Engineer: The target is the Veg protein from Bacillota: MAVEKHTTVEDIKHHLEENVGRKVFIRAHKGRRRYLETEGVLVQTYPKLFVVNLDQSNAVRRRSYTYADVLTENVEVTIDNQRVGFN

The starting antibody Fv, numbered sequentially along each chain, is: VH: EVKLEESGGGLVQPGGSMKLSCAASGFPFVFSEMDWVRQSPEKGLEWVAEIENEIDEPAIHYAESVKGRFTVSRDDSKSSVYLQMNSLRAEDTGIYYCSGLLFFYWGQGTLVTVSA VL: QVVLTQSPGIMSASPGEKVTITCSASSSLWNVYWFQQKPGTSPKLWIYSTSFLESGVPARFRGSGSGTSYSLTISRMEAEDAATYYCQQKDEYPYTFGGGTKLEIK

Predicted structure:
């Protein structure tokens, strides 16, 4: 019997800290039920937020998200086919 | 300890120009987007501009009220962000803050007064 | 642009009173952010991503809401909570702030 505790902001932070430099897949929500799906690279972590370089059709964009954004699914981050915050 | 420090404010006549600086320390500045926010009694807090984290050509965004008149730039070798303000108007009067790391950190602000 | 309307504009509360400040958005948002500002100081991020307290924020504060309706609640007013509170949206450019709520202690 496996007992899973609820994922926390700290769990997400730890997961991302271990994966700086890795390729990520990002699905980020934008207002009005729209979203951005793209690939990128996790380039930096800070105590409350992380930074990704995202491949957009005509540019690379550098975006910051909080670990809380991952927890609340405002942004979905996938590394090696494993969604961060859902194992 | 993260620290942001604005400078360059002062009194300027309408139509004049002024350049604000914001020096940052205590974090890897190159990865932070940086924002300018101004505050006045009439309008409260008003977002002015953002320059995204350094890459070859970082995206820059402006409030409609300042487009064409203000230019934001950054110099990562000096951990600094700048706001060049041209064609200043009375309604540009306020305290100008720089902010970084998704608004987790703010400087103390620098006062800009545009008055004849 | 997204307009944020805060209510009330000014209010007073006695020590121990429950305080609720609202932020209404002109279109649906994913999150709202709250800043506290005391006279002569810069704004401080207080609550981020709608409901997460920044470090050092007392547990009596709570953020909540979804869609177009958000609130900041203080379960028991303390004198140190007297300040102006601003909500912010960052879903789309231009980023916008609410007009502020000045909270005074009686």
């Amino acid at each position: 019997m496996a007992v899973e505790k609820h994922t926390t902001v700290e769990d997400i932070k730890h997961h991302l800290e271990e994966n700086v430099g890795r390729k990520v897949f990002i699905r980020a929500h934008k207002g009005r039920r729209r979203y951005l799906e793209t690939e990128g690279v996790l380039v930096q972590t800070y105590p409350k937020l992380f930074v990704v370089n995202l491949d957009q059709s005509n540019a690379v964009r550098r975006r910051s998200y909080t670990y809380a954004d991952v927890l609340t699914e405002n942004v979905e981050v996938t590394i090696d086919n494993q969604r961060v915050g859902f194992n | 300890e993260v620290k942001l420090e604005e400078s360059g404010g002062g009194l300027v006549q309408p139509g004049g120009s002024m350049k604000l600086s914001c020096a940052a320390s205590g974090f890897p500045f190159v990865f932070s987007e940086m924002d300018w926010v101004r505050q006045s009694p009439e309008k409260g807090l008003e977002w002015v501009a953002e320059i995204e984290n350094e890459i070859d050509e970082p995206a820059i965004h402006y409030a409609e009220s300042v487009k064409g008149r203000f230019t934001v730039s950054r110099d990562d070798s000096k951990s600094s962000v700048y706001l060049q303000m041209n064609s200043l108007r009375a309604e540009d009067t306020g305290i100008y803050y720089c902010s970084g790391l998704l608004f987790f950190y703010w400087g103390q602000g620098t006062l800009v007064t545009v008055s004849a | 642009q997204v307009v944020l309307t805060q209510s009330p504009g000014i209010m007073s509360a006695s020590p121990g009173e429950k305080v609720t400040i609202t932020c209404s958005a002109s279109s649906s948002l994913w999150n709202v952010y709250w800043f506290q500002q005391k006279p002569g100081t810069s704004p401080k991020l207080w609550i981020y991503s709608t409901s997460f307290l920044e470090s050092g924020v007392p547990a009596r504060f709570r953020g909540s809401g979804s869609g177009t309706s958000y609130s900041l609640t203080i379960s028991r007013m303390e004198a140190e909570d007297a300040a102006t509170y601003y909500c912010q949206q960052k879903d789309e450019y231009p980023y916008t702030f609410g007009g502020g709520t000045k909270l005074e202690i009686k």

Analyst: All structures and effects discussed here come from computation, and none from experiment.

Engineer: What does heavy-chain F31→W/I55→V with light-chain N31→H do?

Analyst: It is predicted to weaken binding greatly, so the starting design remains the incumbent. Originally, heavy-chain F31 in CDR-H1 rests against target V43, Q44, Y46, V51 and R62, heavy-chain I55 in CDR-H2 meets target V60, and light-chain N31 in CDR-L1 grazes target D69, T72 and N74. The mutant cannot be placed reliably on the target, so contacts cannot reveal which mutation is responsible.

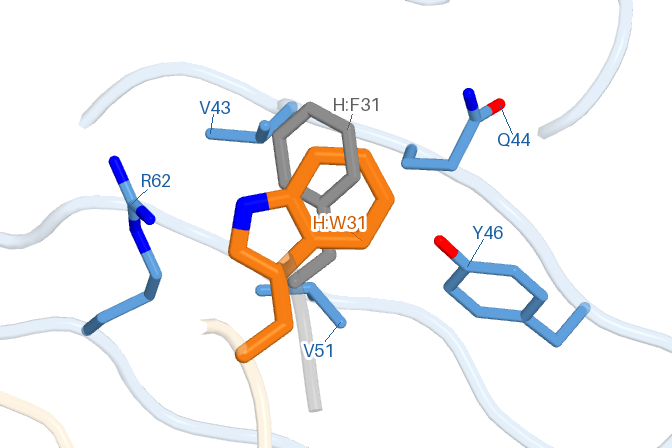
Heavy-chain F31→W, with the old side chain gray, the new one orange, and target V43, Q44, Y46, V51 and R62 blue. The close-ups each come from a single predicted structure, whose polar contacts are dashed; only those that persist from model to model count as bonds in the text.

Engineer: What about light-chain L53→W, in CDR-L2?

Analyst: That is computed to be unfavorable and is dropped. The leucine has no stable contact, whereas the tryptophan's backbone hydrogen-bonds to target K48, which light-chain Y48 now also touches. These gains don't explain the outcome.

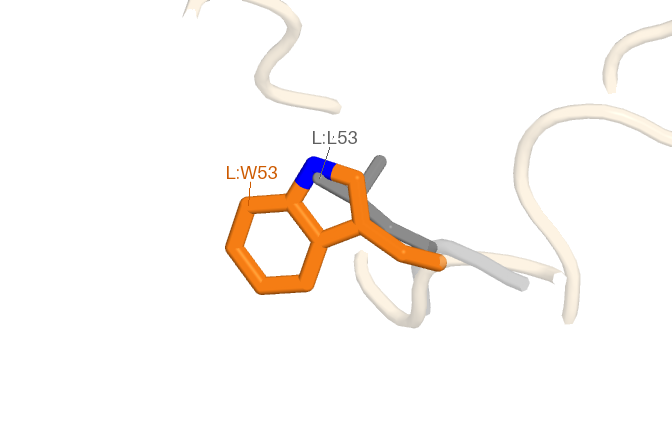
Light-chain L53→W, with no target residue near enough to draw.

Engineer: And heavy-chain F31→E alone?

Analyst: Predicted binding is about unchanged, and the incumbent stays. Glutamate gives up target V43 and Q44 but keeps Y46, V51 and R62, with a hydrogen bond to Y46 and another from its backbone to S64. Light-chain D91 also reaches target G31. The polar contacts may offset the lost packing.

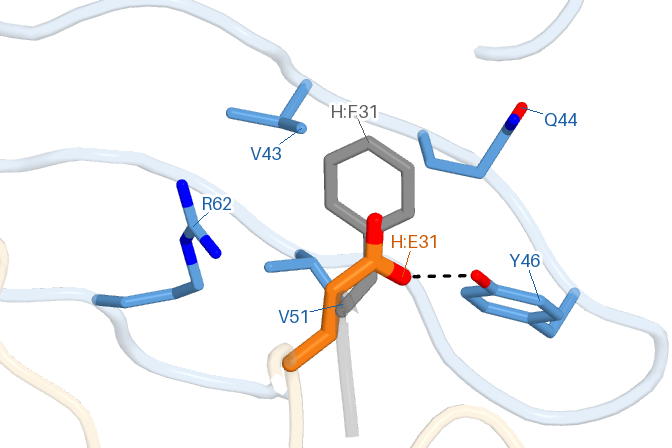
Heavy-chain F31→E beside target V43, Q44, Y46, V51 and R62.

Engineer: How does light-chain N31→Q fare?

Analyst: It is predicted to strengthen binding greatly, and this design becomes the incumbent. Where asparagine only brushes the surface, glutamine hydrogen-bonds to target D69 and T72 in a helix and lies against N74. Neighboring light-chain W30 gains a hydrogen bond to the backbone of target T72. One extra methylene probably brings the amide within reach of its partners.

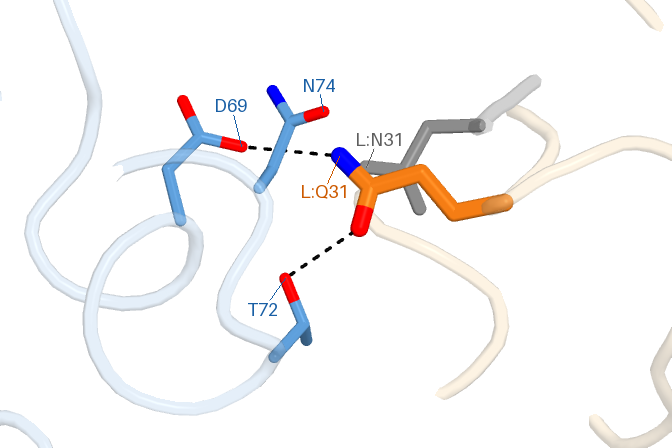
Light-chain N31→Q with target D69, T72 and N74.

Engineer: What comes of heavy-chain E54→Y/D56→V in CDR-H2 with light-chain W30→S?

Analyst: The combination is predicted to be harmful and isn't kept. Heavy-chain position 54 loses its salt bridge to target R61, and position 56 loses contact with target A59 and a hydrogen bond to the V60 backbone. The small serine gives up tryptophan's packing against target H29, E73 and N74 and its bond to T72, while light-chain Q31 lets go of target T72 and N74. Gains elsewhere apparently fail to compensate, though no single mutation can be blamed.

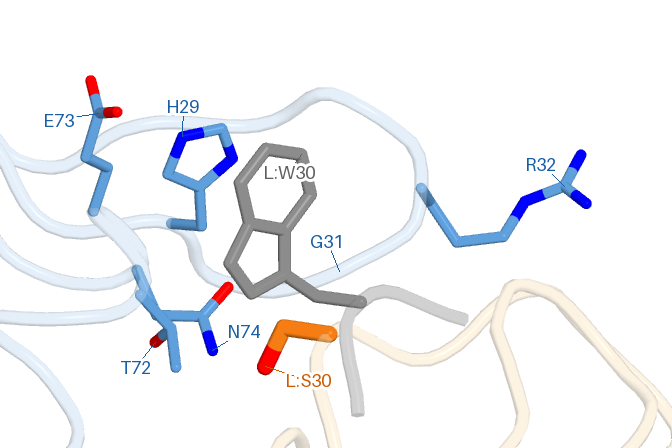
Light-chain W30→S near target H29, G31, R32, T72, E73 and N74.

Engineer: What does heavy-chain L101→F do in CDR-H3?

Analyst: It is computed to be favorable and joins the incumbent. Leucine touches target L49, while phenylalanine spans both L49 and Y46. The larger aromatic ring seems to cover this hydrophobic patch more fully.

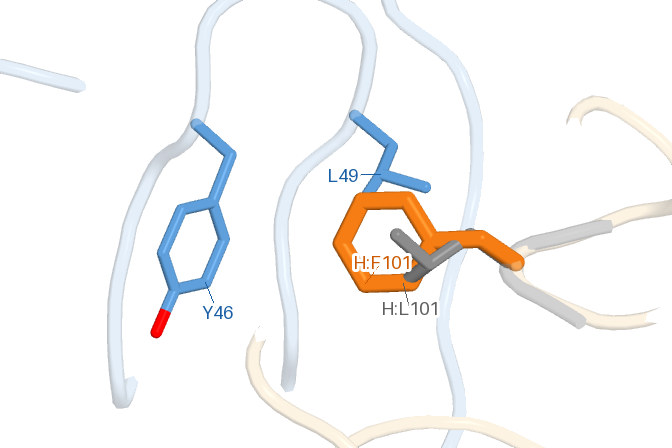
Heavy-chain L101→F with target Y46 and L49.

Engineer: And heavy-chain E54→D/F103→Y with light-chain E54→D?

Analyst: Together they are predicted to be helpful, and all three carry forward. In the incumbent's model, heavy-chain E54 merely leans on target R61. Aspartate adds salt bridges to target R61 and R63 and a hydrogen bond to the R62 backbone, although heavy-chain E52 loses its bridge to target R63. Heavy-chain position 103 has no stable contact either way, and light-chain position 54 keeps its bridge to target K48. The shorter heavy-chain acid plausibly fits the arginine-rich strand better, but its effect isn't isolated.

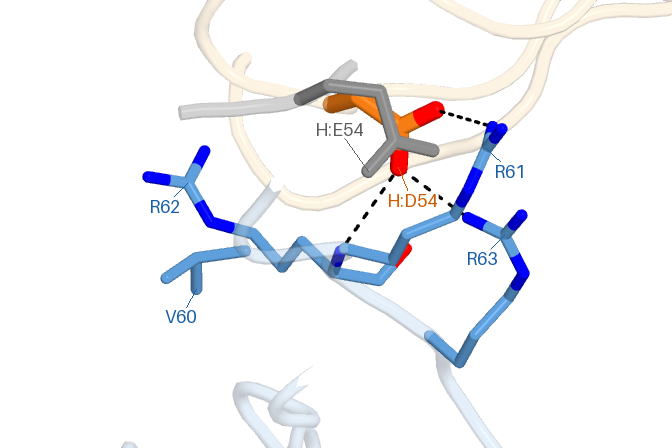
Heavy-chain E54→D alongside target V60, R61, R62 and R63.

Engineer: What about the adjacent heavy-chain N53→Q?

Analyst: It is computed to be neutral, so asparagine stays. Both residues lie against target R62, and glutamine adds a hydrogen bond to target S64. That bond may only repay the cost of displacing water.

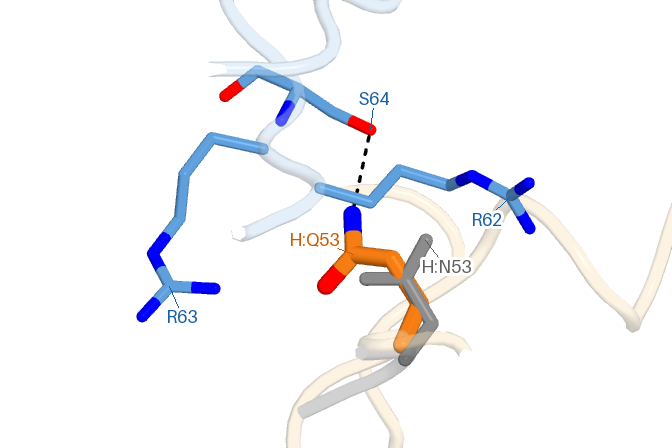
Heavy-chain N53→Q with target R62, R63 and S64.

Engineer: How does the framework mutation light-chain Y48→V turn out?

Analyst: It is predicted to be harmless, without displacing the incumbent. Tyrosine sits against target T66 and A68, which valine scarcely reaches, suggesting that this packing contributes little.

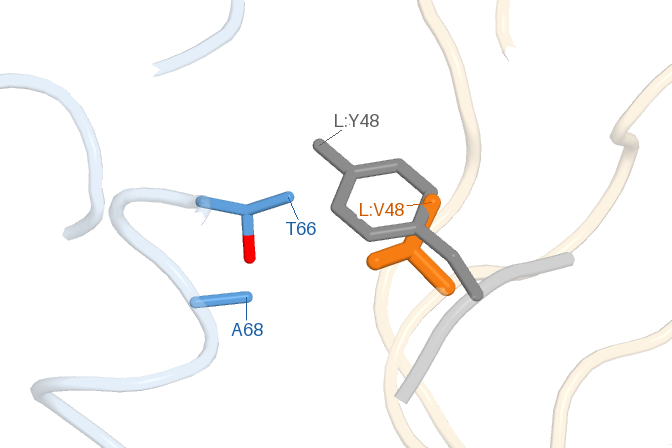
Light-chain Y48→V near target T66 and A68.

Engineer: What happens with heavy-chain F31→L?

Analyst: Computed binding hardly moves, and phenylalanine is retained. Leucine loses target V43 but keeps Y46, V51 and R62, and its backbone still bonds to target S64. As with glutamate, the aromatic ring appears dispensable.

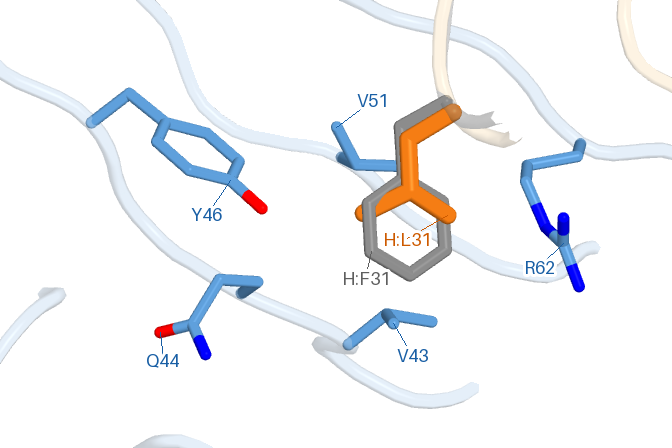
Heavy-chain F31→L beside target V43, Q44, Y46, V51 and R62.

Engineer: And its neighbor, heavy-chain V30→P?

Analyst: No real change is predicted, so the incumbent stands. Both residues hydrogen-bond to target R62 through their backbone, which may be why the side-chain swap matters little.

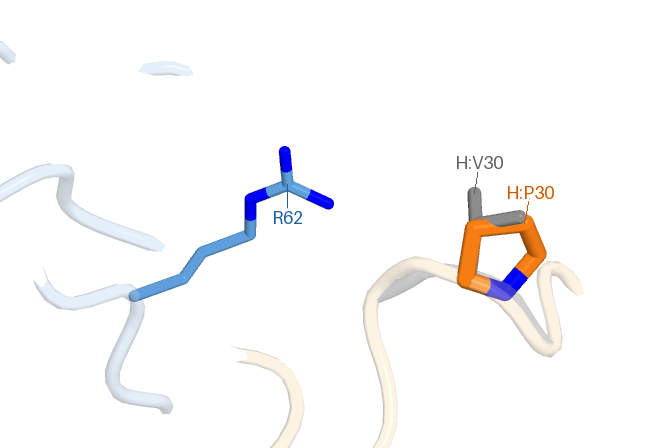
Heavy-chain V30→P with target R62.

Engineer: What of heavy-chain D54→V with light-chain Y33→Q/D54→L?

Analyst: This design is computed to be highly unfavorable and is discarded. Valine forfeits the salt bridges to target R61 and R63 and the bond to the R62 backbone. Leucine forfeits the bridge to target K48, which also loses its hydrogen bond from light-chain S55. Light-chain Y33 only skims target D69, and glutamine makes no lasting contact. Removing the acids opposite basic residues is the likely cause, though their shares can't be separated.

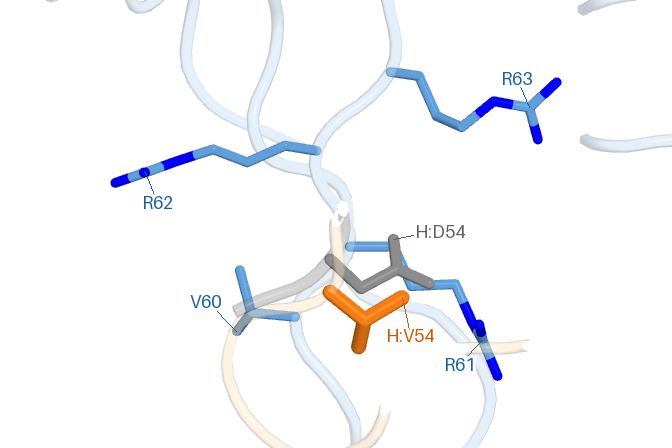
Heavy-chain D54→V alongside target V60, R61, R62 and R63.

Engineer: How about heavy-chain L102→W, in CDR-H3?

Analyst: It is predicted to weaken binding, so leucine remains. Leucine nestles against target L49, S64 and Y65. Tryptophan instead meets target L49, T66 and D69 and bonds to the S64 backbone. Despite some gains elsewhere, heavy-chain F31 loses its bond to target S64, heavy-chain F104 leaves target T66, and light-chain S49 releases target D69. The bulky ring probably crowds its neighbors.

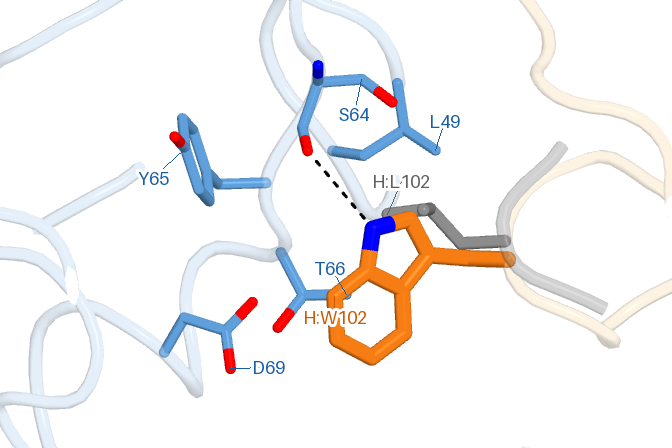
Heavy-chain L102→W among target L49, S64, Y65, T66 and D69.

Engineer: What does light-chain Y48→L do?

Analyst: Its computed effect is negligible, and it isn't adopted. Leucine keeps target T66 and loses A68. Together with the valine result, this suggests a tolerant position.

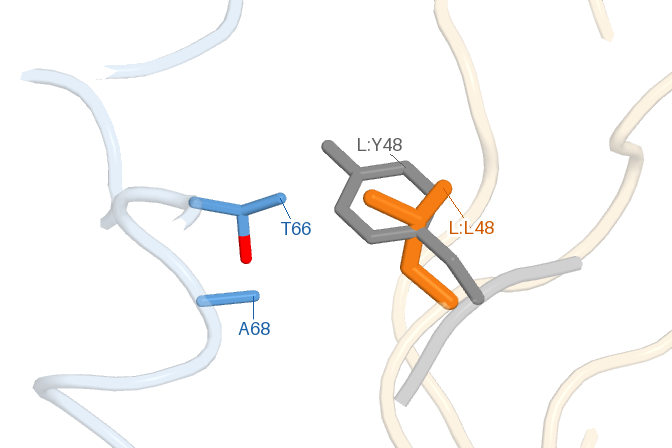
Light-chain Y48→L near target T66 and A68.

Engineer: And heavy-chain P28→T with light-chain Q31→N/D54→E?

Analyst: They are predicted to be very harmful, and the incumbent holds. In CDR-H1, threonine replaces proline's packing against target Y46 with a hydrogen bond, while light-chain E54 preserves the bridge to target K48. Asparagine still bonds to target T72 but loses D69 and N74, and light-chain W30 loses its bond to the target's T72 backbone. The earlier gain from glutamine alone makes its reversal the leading suspect, though the other mutations may contribute.

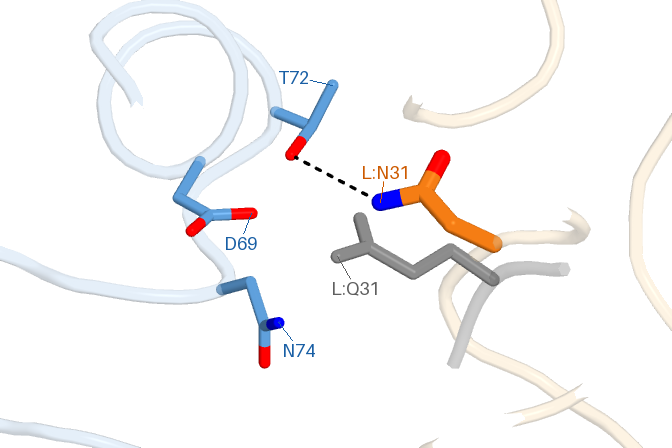
Light-chain Q31→N with target D69, T72 and N74.

Engineer: Which design is best overall?

Analyst: The incumbent, carrying heavy-chain E54→D/L101→F/F103→Y and light-chain N31→Q/E54→D. It is predicted to bind far better than the start, with a confidently modelled interface. Its sequence is: VH: EVKLEESGGGLVQPGGSMKLSCAASGFPFVFSEMDWVRQSPEKGLEWVAEIENDIDEPAIHYAESVKGRFTVSRDDSKSSVYLQMNSLRAEDTGIYYCSGFLYFYWGQGTLVTVSA VL: QVVLTQSPGIMSASPGEKVTITCSASSSLWQVYWFQQKPGTSPKLWIYSTSFLDSGVPARFRGSGSGTSYSLTISRMEAEDAATYYCQQKDEYPYTFGGGTKLEIK

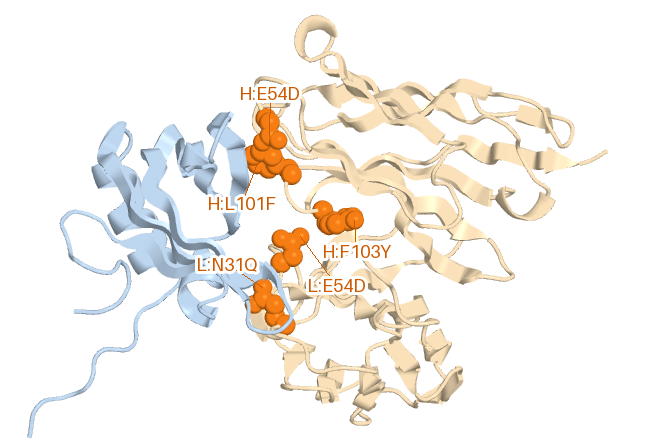
The final complex, with the target pale blue, the binder pale orange, and side chains that differ from the start as orange spheres.

Engineer: What does this target want from a binder?

Analyst: The predictions favor glutamine at light-chain 31, long enough to hydrogen-bond to target D69 and T72, and phenylalanine at heavy-chain 101 across target Y46 and L49, with leucine at heavy-chain 102. On the less direct evidence of combined mutations, they also favor aspartate at heavy-chain 54 facing target R61 and R63, an acid at light-chain 54 facing target K48, and tryptophan at light-chain 30 against target H29, E73 and N74.

Heavy-chain 30, 31 and 53 and light-chain 48 tolerate the single mutations tried, with no predicted gain. The predictions disfavor shortening light-chain Q31, swapping the interface acids for hydrophobic residues, and placing tryptophan at heavy-chain 102 or light-chain 53, even though it adds contacts there.